Researcher: The target is a TIM barrel protein from Oscillospiraceae: LSDAVKLCTMFDTLKIAAEWAETCGVQINLEPLNVTTDHPGNFLRHTRTAAELTRLIGSPYLKVLYDVYHMQLNEGSLCDHIRAYADQFGHIHVADAPGRHEPGTGEIHYPAVFAALEQAGYQGLIGYELFPKTDTKTAVRAIMAD

The starting design is a 94-residue minibinder: GEAESFFLSDRRFPPDPRPPGPVFLRLTVVYRNARGLAIAVTRDLGDDDDDDDLRDFLDRLRRVVRIARERLDETPLDPEALARLARELQDIAR

Computed backbone of the complex, before any changes:
Amino acid sequence: LSDAVKLCTMFDTLKIAAEWAETCGVQINLEPLNVTTDHPGNFLRHTRTAAELTRLIGSPYLKVLYDVYHMQLNEGSLCDHIRAYADQFGHIHVADAPGRHEPGTGEIHYPAVFAALEQAGYQGLIGYELFPKTDTKTAVRAIMAD
Amino acid sequence: GEAESFFLSDRRFPPDPRPPGPVFLRLTVVYRNARGLAIAVTRDLGDDDDDDDLRDFLDRLRRVVRIARERLDETPLDPEALARLARELQDIAR
Repeated sequence: LSDAVKLCTMFDTLKIAAEWAETCGVQINLEPLNVTTDHPGNFLRHTRTAAELTRLIGSPYLKVLYDVYHMQLNEGSLCDHIRAYADQFGHIHVADAPGRHEPGTGEIHYPAVFAALEQAGYQGLIGYELFPKTDTKTAVRAIMAD
Repeated sequence: GEAESFFLSDRRFPPDPRPPGPVFLRLTVVYRNARGLAIAVTRDLGDDDDDDDLRDFLDRLRRVVRIARERLDETPLDPEALARLARELQDIAR
């Protein structure tokens, strides 16, 4: 399928999802994924693409899940993307890169990421979707100390 | 860091030795109760999923949210108990 057909198909599907989400009273969050490590060949791989789709649909029930791990691997420029698109974010996932372990185990400067989210007015939840580096209790302690 | 949600990746049993087909859409719903506890449930749609597959996912999602509303307030603030509930809800959404 061409990129134009994929985008049109994606838009149509997401519009249906947004209508169902409104009926159910829940928010659905669309997640772009990295194609470098975990999902080679995926079409939806950039924050801009996802955010432009959710803006065009314009539903408060359909937002973007910004996964910092995936977007670090795929596009970087984390703080710039947050500033540009956070009005469309409904949920954030956090893990460090490399390794997809808890913050502090990799190279992402999370204080700057969290500051950018706060400055952009993001008020949703932050989920930690990661593999503990050693064990769950140690990872939870690291998360809680942040 | 005001909102906290723990979602540790939980690969479903049995493990698939090869990744599933391409992920066309990855959709996640987050439910948060009045105490600030939250559950996230994720579904992947592939290129070959149709409108009926989307409707089935949304129907399962409605059930997951209903169960989360009923049980999340009663679940102990204990990582293992919360992980068991999250696993149960993800199984229903699958």

Where do they meet?

Modeller: The binder's third strand pairs with target N29 and E31, its first strand with target Y128, and its first helix lies against target W20. All structures and binding effects here are computed predictions, not measurements.

Researcher: Binder F24 touches target T9 and M10, and binder L27 touches target I28 and L30. Would F24K/L27I improve our hit?

Modeller: No, a predicted setback. No reliable pose emerges. Losing the ring or branching near the backbone may spoil the packing.

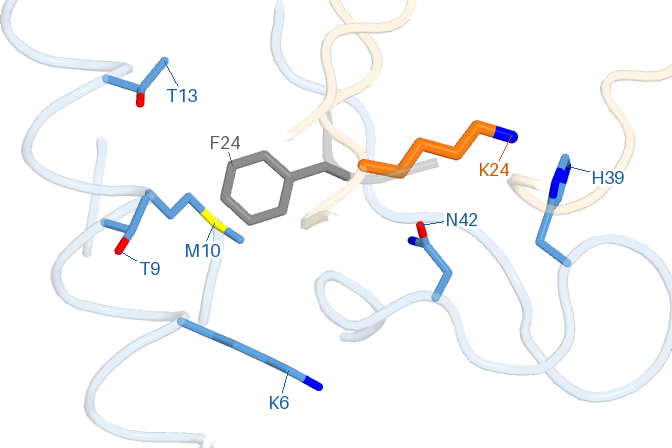
F24K near target T9 and M10, with the old side chain gray, the new orange and target residues blue. In every panel, a dashed line is a polar contact in that particular model; only those that persist from model to model count as bonds in the text.

Researcher: Binder R18 has no stable contact, and V30 meets target H91. Would R18P/V30T bind weaker or stronger?

Modeller: Much stronger, by prediction, making it the current lead. The pose shifts: T30 adds a backbone hydrogen bond to target Q27, and P18 grazes target D38 and H39. Longer strand pairing or a stiffer loop could explain the gain.

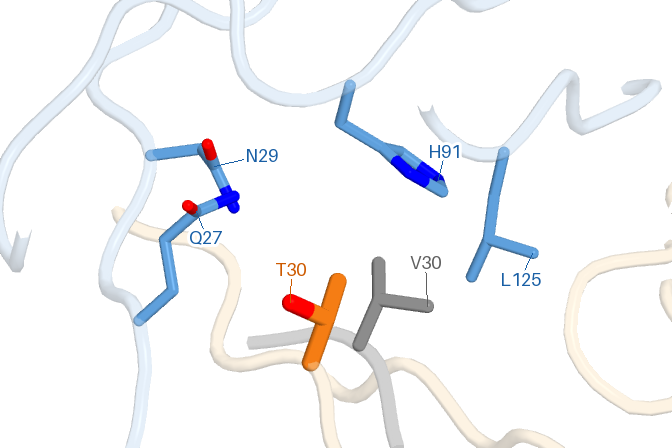
V30T near target Q27, N29 and H91.

Researcher: Binder L25 sits against target M10, T13 and L14, while R26 pairs with target E31 and touches L33. Any binding benefit from L25F/R26M?

Modeller: None. It's a severe predicted liability, with no dependable pose. The ring may crowd the target helix, and methionine removes a positive charge beside target E31.

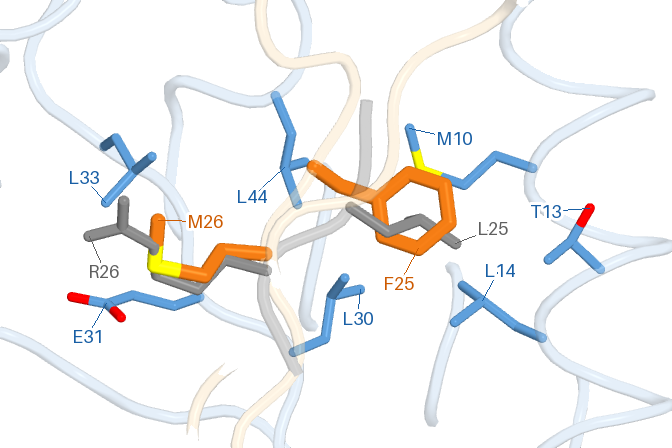
L25F/R26M near target M10, L14 and E31.

Researcher: Binder F13 contacts a patch around target Y128 and I143, P15 meets target R100 and E129 through F131, and D16 has no stable partner. Would F13L/P15M/D16E improve the current lead?

Modeller: Yes, a predicted improvement, carried forward. M15 forms backbone hydrogen bonds with target Y128 and L130 and reaches H93, while binder L13 and E16 make only glancing contact. Replacing proline frees a backbone NH, which plausibly permits the pairing.

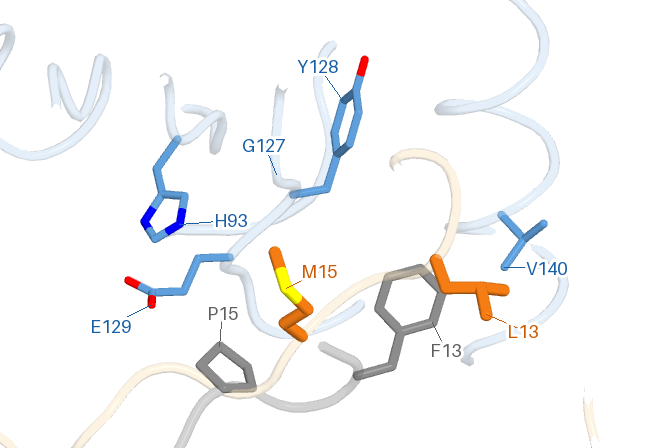
P15M/F13L near target H93 and Y128, with the old binder overlaid on the new pose.

Researcher: Binder P17 now rests on target R100 and E129 through F131, F24 on target T9 and M10, and R26 on target E31 and L33. Weaker or stronger with P17V/F24H/R26M?

Modeller: Much weaker is the prediction, and the placement is uncertain. Three contacting side chains change together, so none can be singled out.

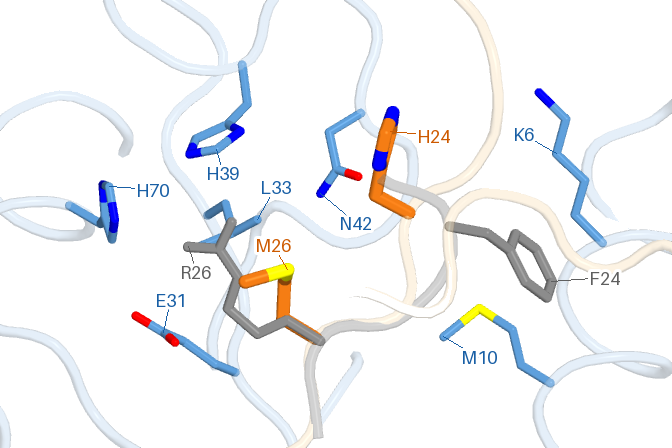
R26M/F24H near target M10, E31 and L33.

Researcher: Binder L13 grazes target Y128 and V140, L54 touches target T13 and I16, and L58 meets target W20. Any benefit from L13S/L54W/L58W?

Modeller: None, a predicted liability. S13 pairs with target I126 and Y128, and both tryptophans touch the target helix, but binder R12 loses target I143 and M144. The added bulk may disturb the fit.

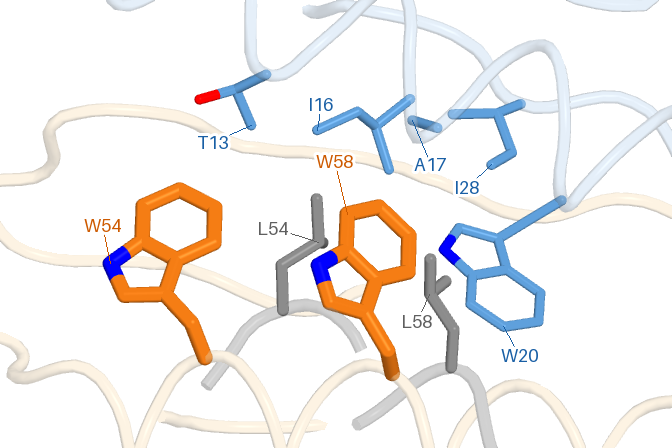
L58W/L54W near target T13, A17 and W20.

Researcher: Binder P20 touches target D38, and D51 touches target I16. Would P20Y/D51V improve our hit?

Modeller: No, a modelled setback. Y20 keeps its partner, V51 loses contact, and binder T30 loses a hydrogen bond to target N29. Such losses may outweigh backbone bonds gained elsewhere.

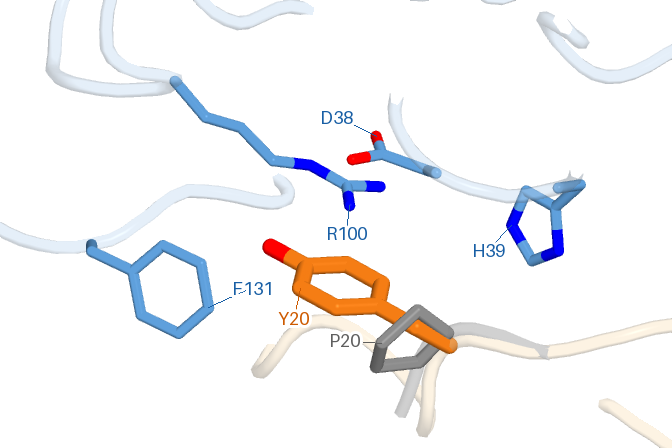
P20Y near target D38 and H39.

Researcher: Binder P14 lies against target L130, V140 and I143, while binder L82 has no stable contact. Would P14L/L82V bind weaker or stronger?

Modeller: Stronger, as modelled, and both substitutions stay. L14 touches target Y128 and L130, and binder L8 gains target I143 and M144. Leucine probably suits this strand better than proline, though its effect isn't isolated.

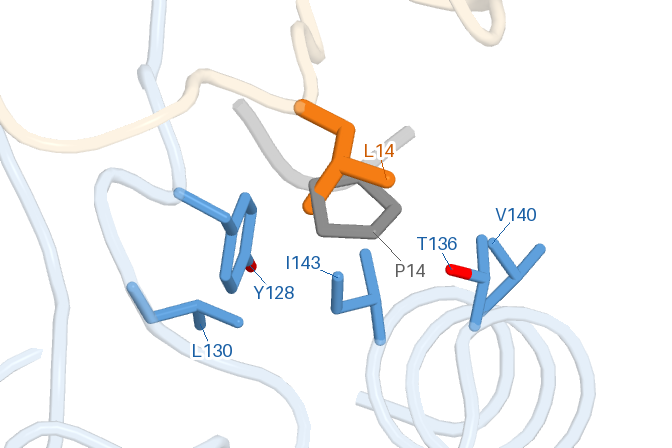
P14L near target Y128, L130 and I143.

Researcher: Binder F57 touches target T13, while binder F6 and R43 lack lasting contacts. Any benefit from F6V/R43F/F57Y?

Modeller: Yes, a predicted benefit, and this becomes the current lead. None of the new residues consistently touches the target, so contacts don't explain this step.

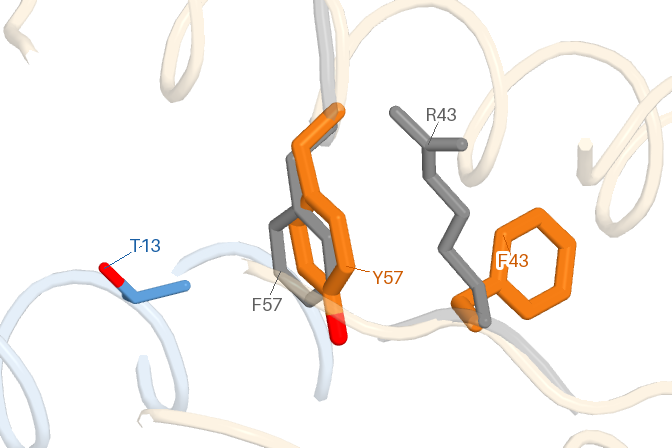
F57Y/R43F shown with target T13.

Researcher: Binder R11 hydrogen-bonds to the backbone of target G124 and I126, and both it and binder R32 touch target L125. Would R11Y/R32K improve our hit?

Modeller: No, it's predicted to be a lateral change and isn't kept. Y11 retains the bond to target I126, and K32 still meets target L125, which may be sufficient.

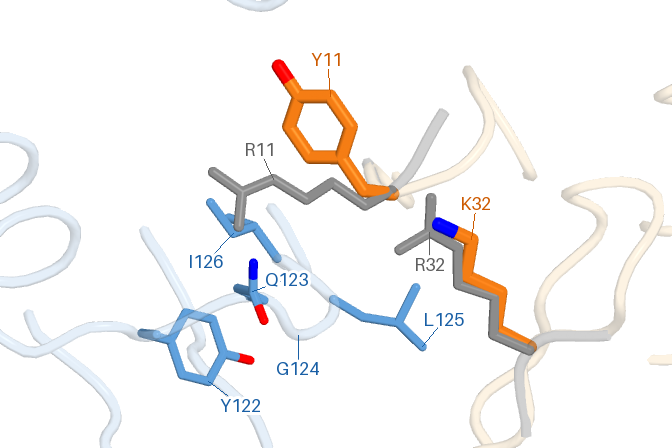
R11Y/R32K near target G124, L125 and I126.

Researcher: Binder R12 contacts target Y128 and I143, V29 target V26, and L61 target W20 and I28. Weaker or stronger with R12K/V29P/L61K?

Modeller: Far weaker, by prediction. The binder shifts and all three positions disengage. Proline probably disrupts the strand, while lysine brings charge to a hydrophobic patch.

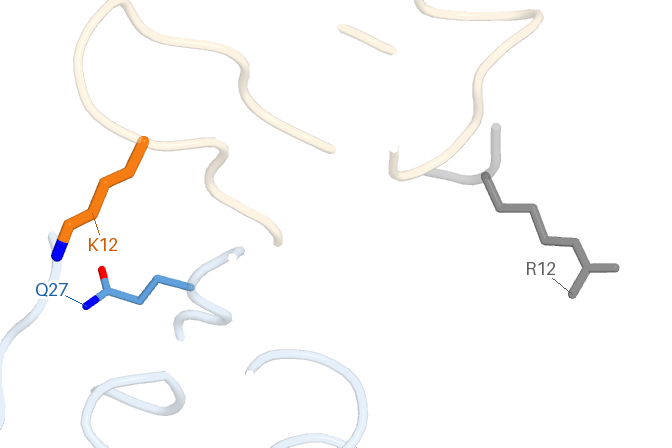
R12K with target Q27, the old binder overlaid on the new pose.

Researcher: Binder M15 pairs with target Y128 and L130, R26 pairs with target E31, and L27 touches target L14, I28 and L30. Any benefit from M15L/R26Y/L27Q?

Modeller: None. It's a large computed liability, without a trustworthy pose. Polar glutamine among hydrophobic neighbours is one suspect, and losing arginine another.

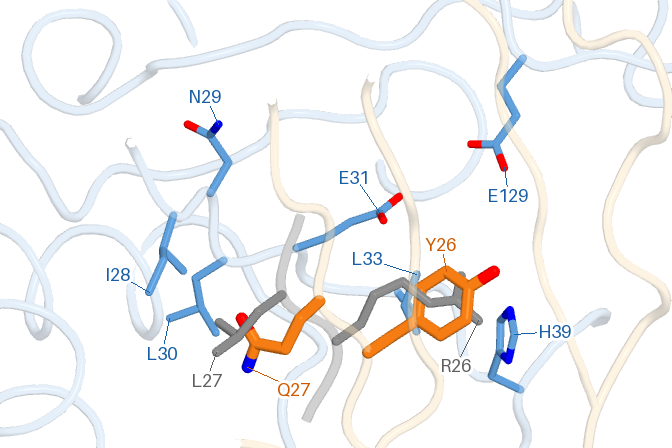
R26Y/L27Q near target I28, L30 and E31.

Researcher: Binder R26 meets target E31 and L33, and L61 meets target W20 and I28. Would R26K/L61Y improve the current lead?

Modeller: No, a major predicted setback. K26 keeps those contacts, but Y61 only brushes target W20, and binder V65 loses target C24 and I28. That suggests tyrosine fits poorly under the helix.

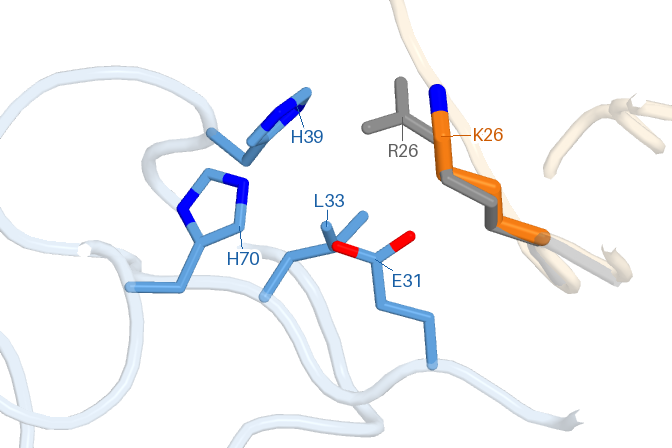
R26K near target E31 and L33.

Researcher: Binder S9 grazes target M144, and L13 pairs with target I126 and Y128. Weaker or stronger with S9N/L13D?

Modeller: Probably neither. Predicted binding is roughly equal, so the current lead stands. Both positions keep their contacts, presumably because binder position 13 works through its backbone.

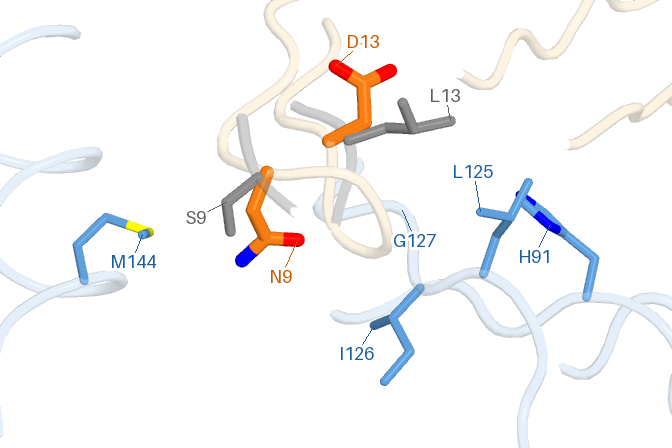
L13D/S9N near target I126 and M144.

Researcher: Binder P17 rests on target R100 and E129 through F131, A38 on target L125, and L58 on target W20. Any benefit from P17V/A38V/L58V?

Modeller: None, a serious predicted liability. The valines keep those partners, but binder M15 loses its backbone bond to target L130. Proline may help hold that neighbouring stretch in place.

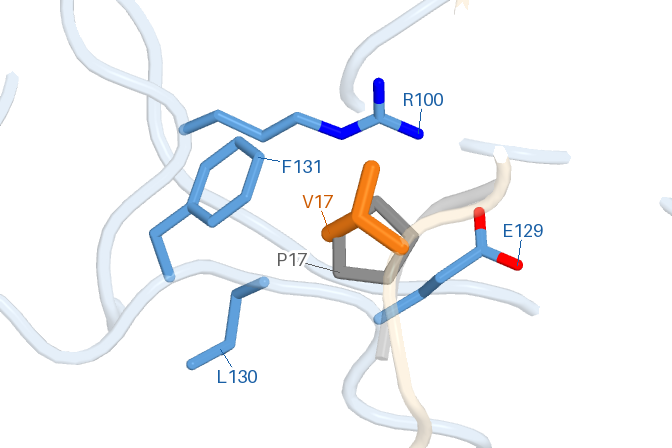
P17V near target R100, E129 and F131.

Researcher: Binder L27 touches target L14, I28 and L30, and binder V29 touches target V26. Would L27Y/V29L improve our hit?

Modeller: No, a large modelled setback. Both keep their partners and Y27 adds target A17, but binder F24 loses target K6 and binder Y31 loses target V26. Larger side chains may wedge the surfaces apart.

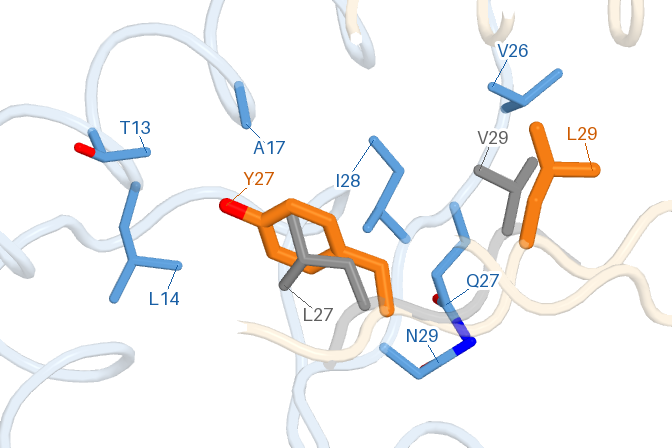
L27Y/V29L near target L14, A17 and V26.

Researcher: Binder L8 contacts target V140, I143 and M144, binder R11 target G124 through I126, and binder P17 the patch around target E129. Weaker or stronger with L8I/R11L/P17F?

Modeller: Much weaker is expected. The pose moves, I8 and F17 disengage, and L11 lands on target L130. Binder L13 loses its bond to target I126, suggesting disturbed strand pairing.

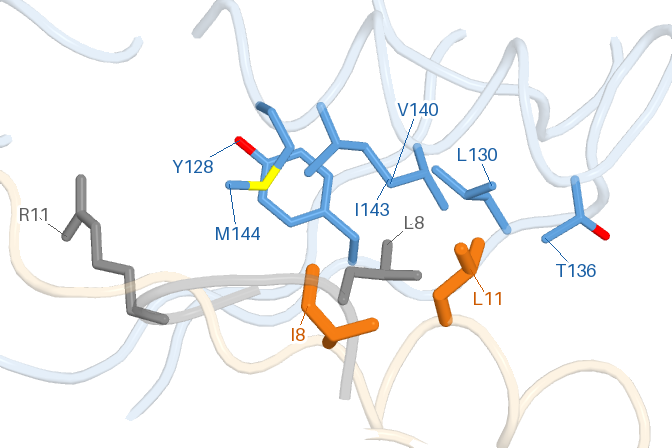
R11L/L8I near target L130 and I143, with the old binder overlaid on the new pose.

Researcher: Binder R11 pairs with target I126, L27 meets target L14, I28 and L30, and binder V65 meets target W20, C24, V26 and I28. Any benefit from R11E/L27F/V65F?

Modeller: None. It's a heavy predicted liability. F27 keeps its partners, but E11 only brushes target L125 and I126, and F65 loses contact. The valine's niche may be too small for a ring.

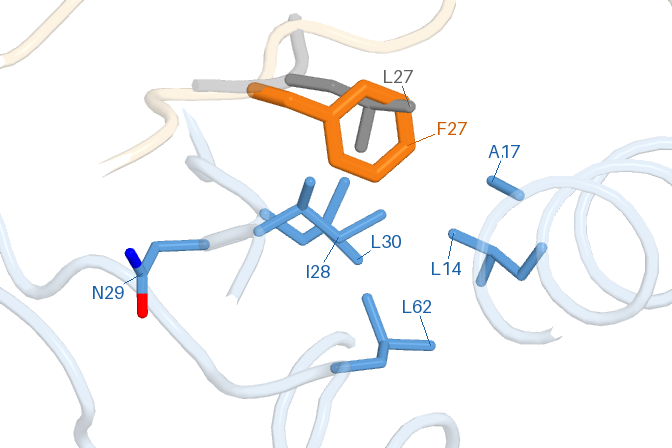
L27F near target L14, I28 and L30.

Researcher: Which design is best overall?

Modeller: The one carrying F6V/F13L/P14L/P15M/D16E/R18P/V30T/R43F/F57Y/L82V, with a confidently modelled interface and far better predicted binding than the start: GEAESVFLSDRRLLMEPPPPGPVFLRLTVTYRNARGLAIAVTFDLGDDDDDDDLRDYLDRLRRVVRIARERLDETPLDPEAVARLARELQDIAR

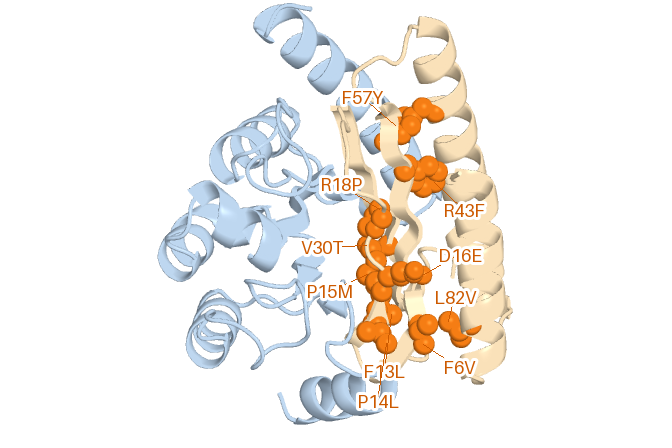
The final complex, target pale blue and binder pale orange, with side chains changed from the start as orange spheres.

Researcher: What does this target want from a binder?

Modeller: The predictions favor backbone pairing along two target strands: binder positions 26, 28 and 30 with target E31, N29 and Q27, and binder positions 11, 13 and 15 with target I126, Y128 and L130. In the binder, they favor leucine at 14, methionine at 15 and threonine at 30, with prolines at loop positions 17 and 18. Positions 11 and 13 tolerate some variety.

They also favor binder F24, L25 and L27 on the hydrophobic surface around target M10 and L14, binder R26 beside target E31, and aliphatic binder L58, L61 and V65 around target W20. Avoid aromatic rings at binder 25, 27, 58, 61 and 65, polar residues at 24, 27 and 61, and proline within the paired strands. Because the substitutions come in groups, each single-position preference remains an inference.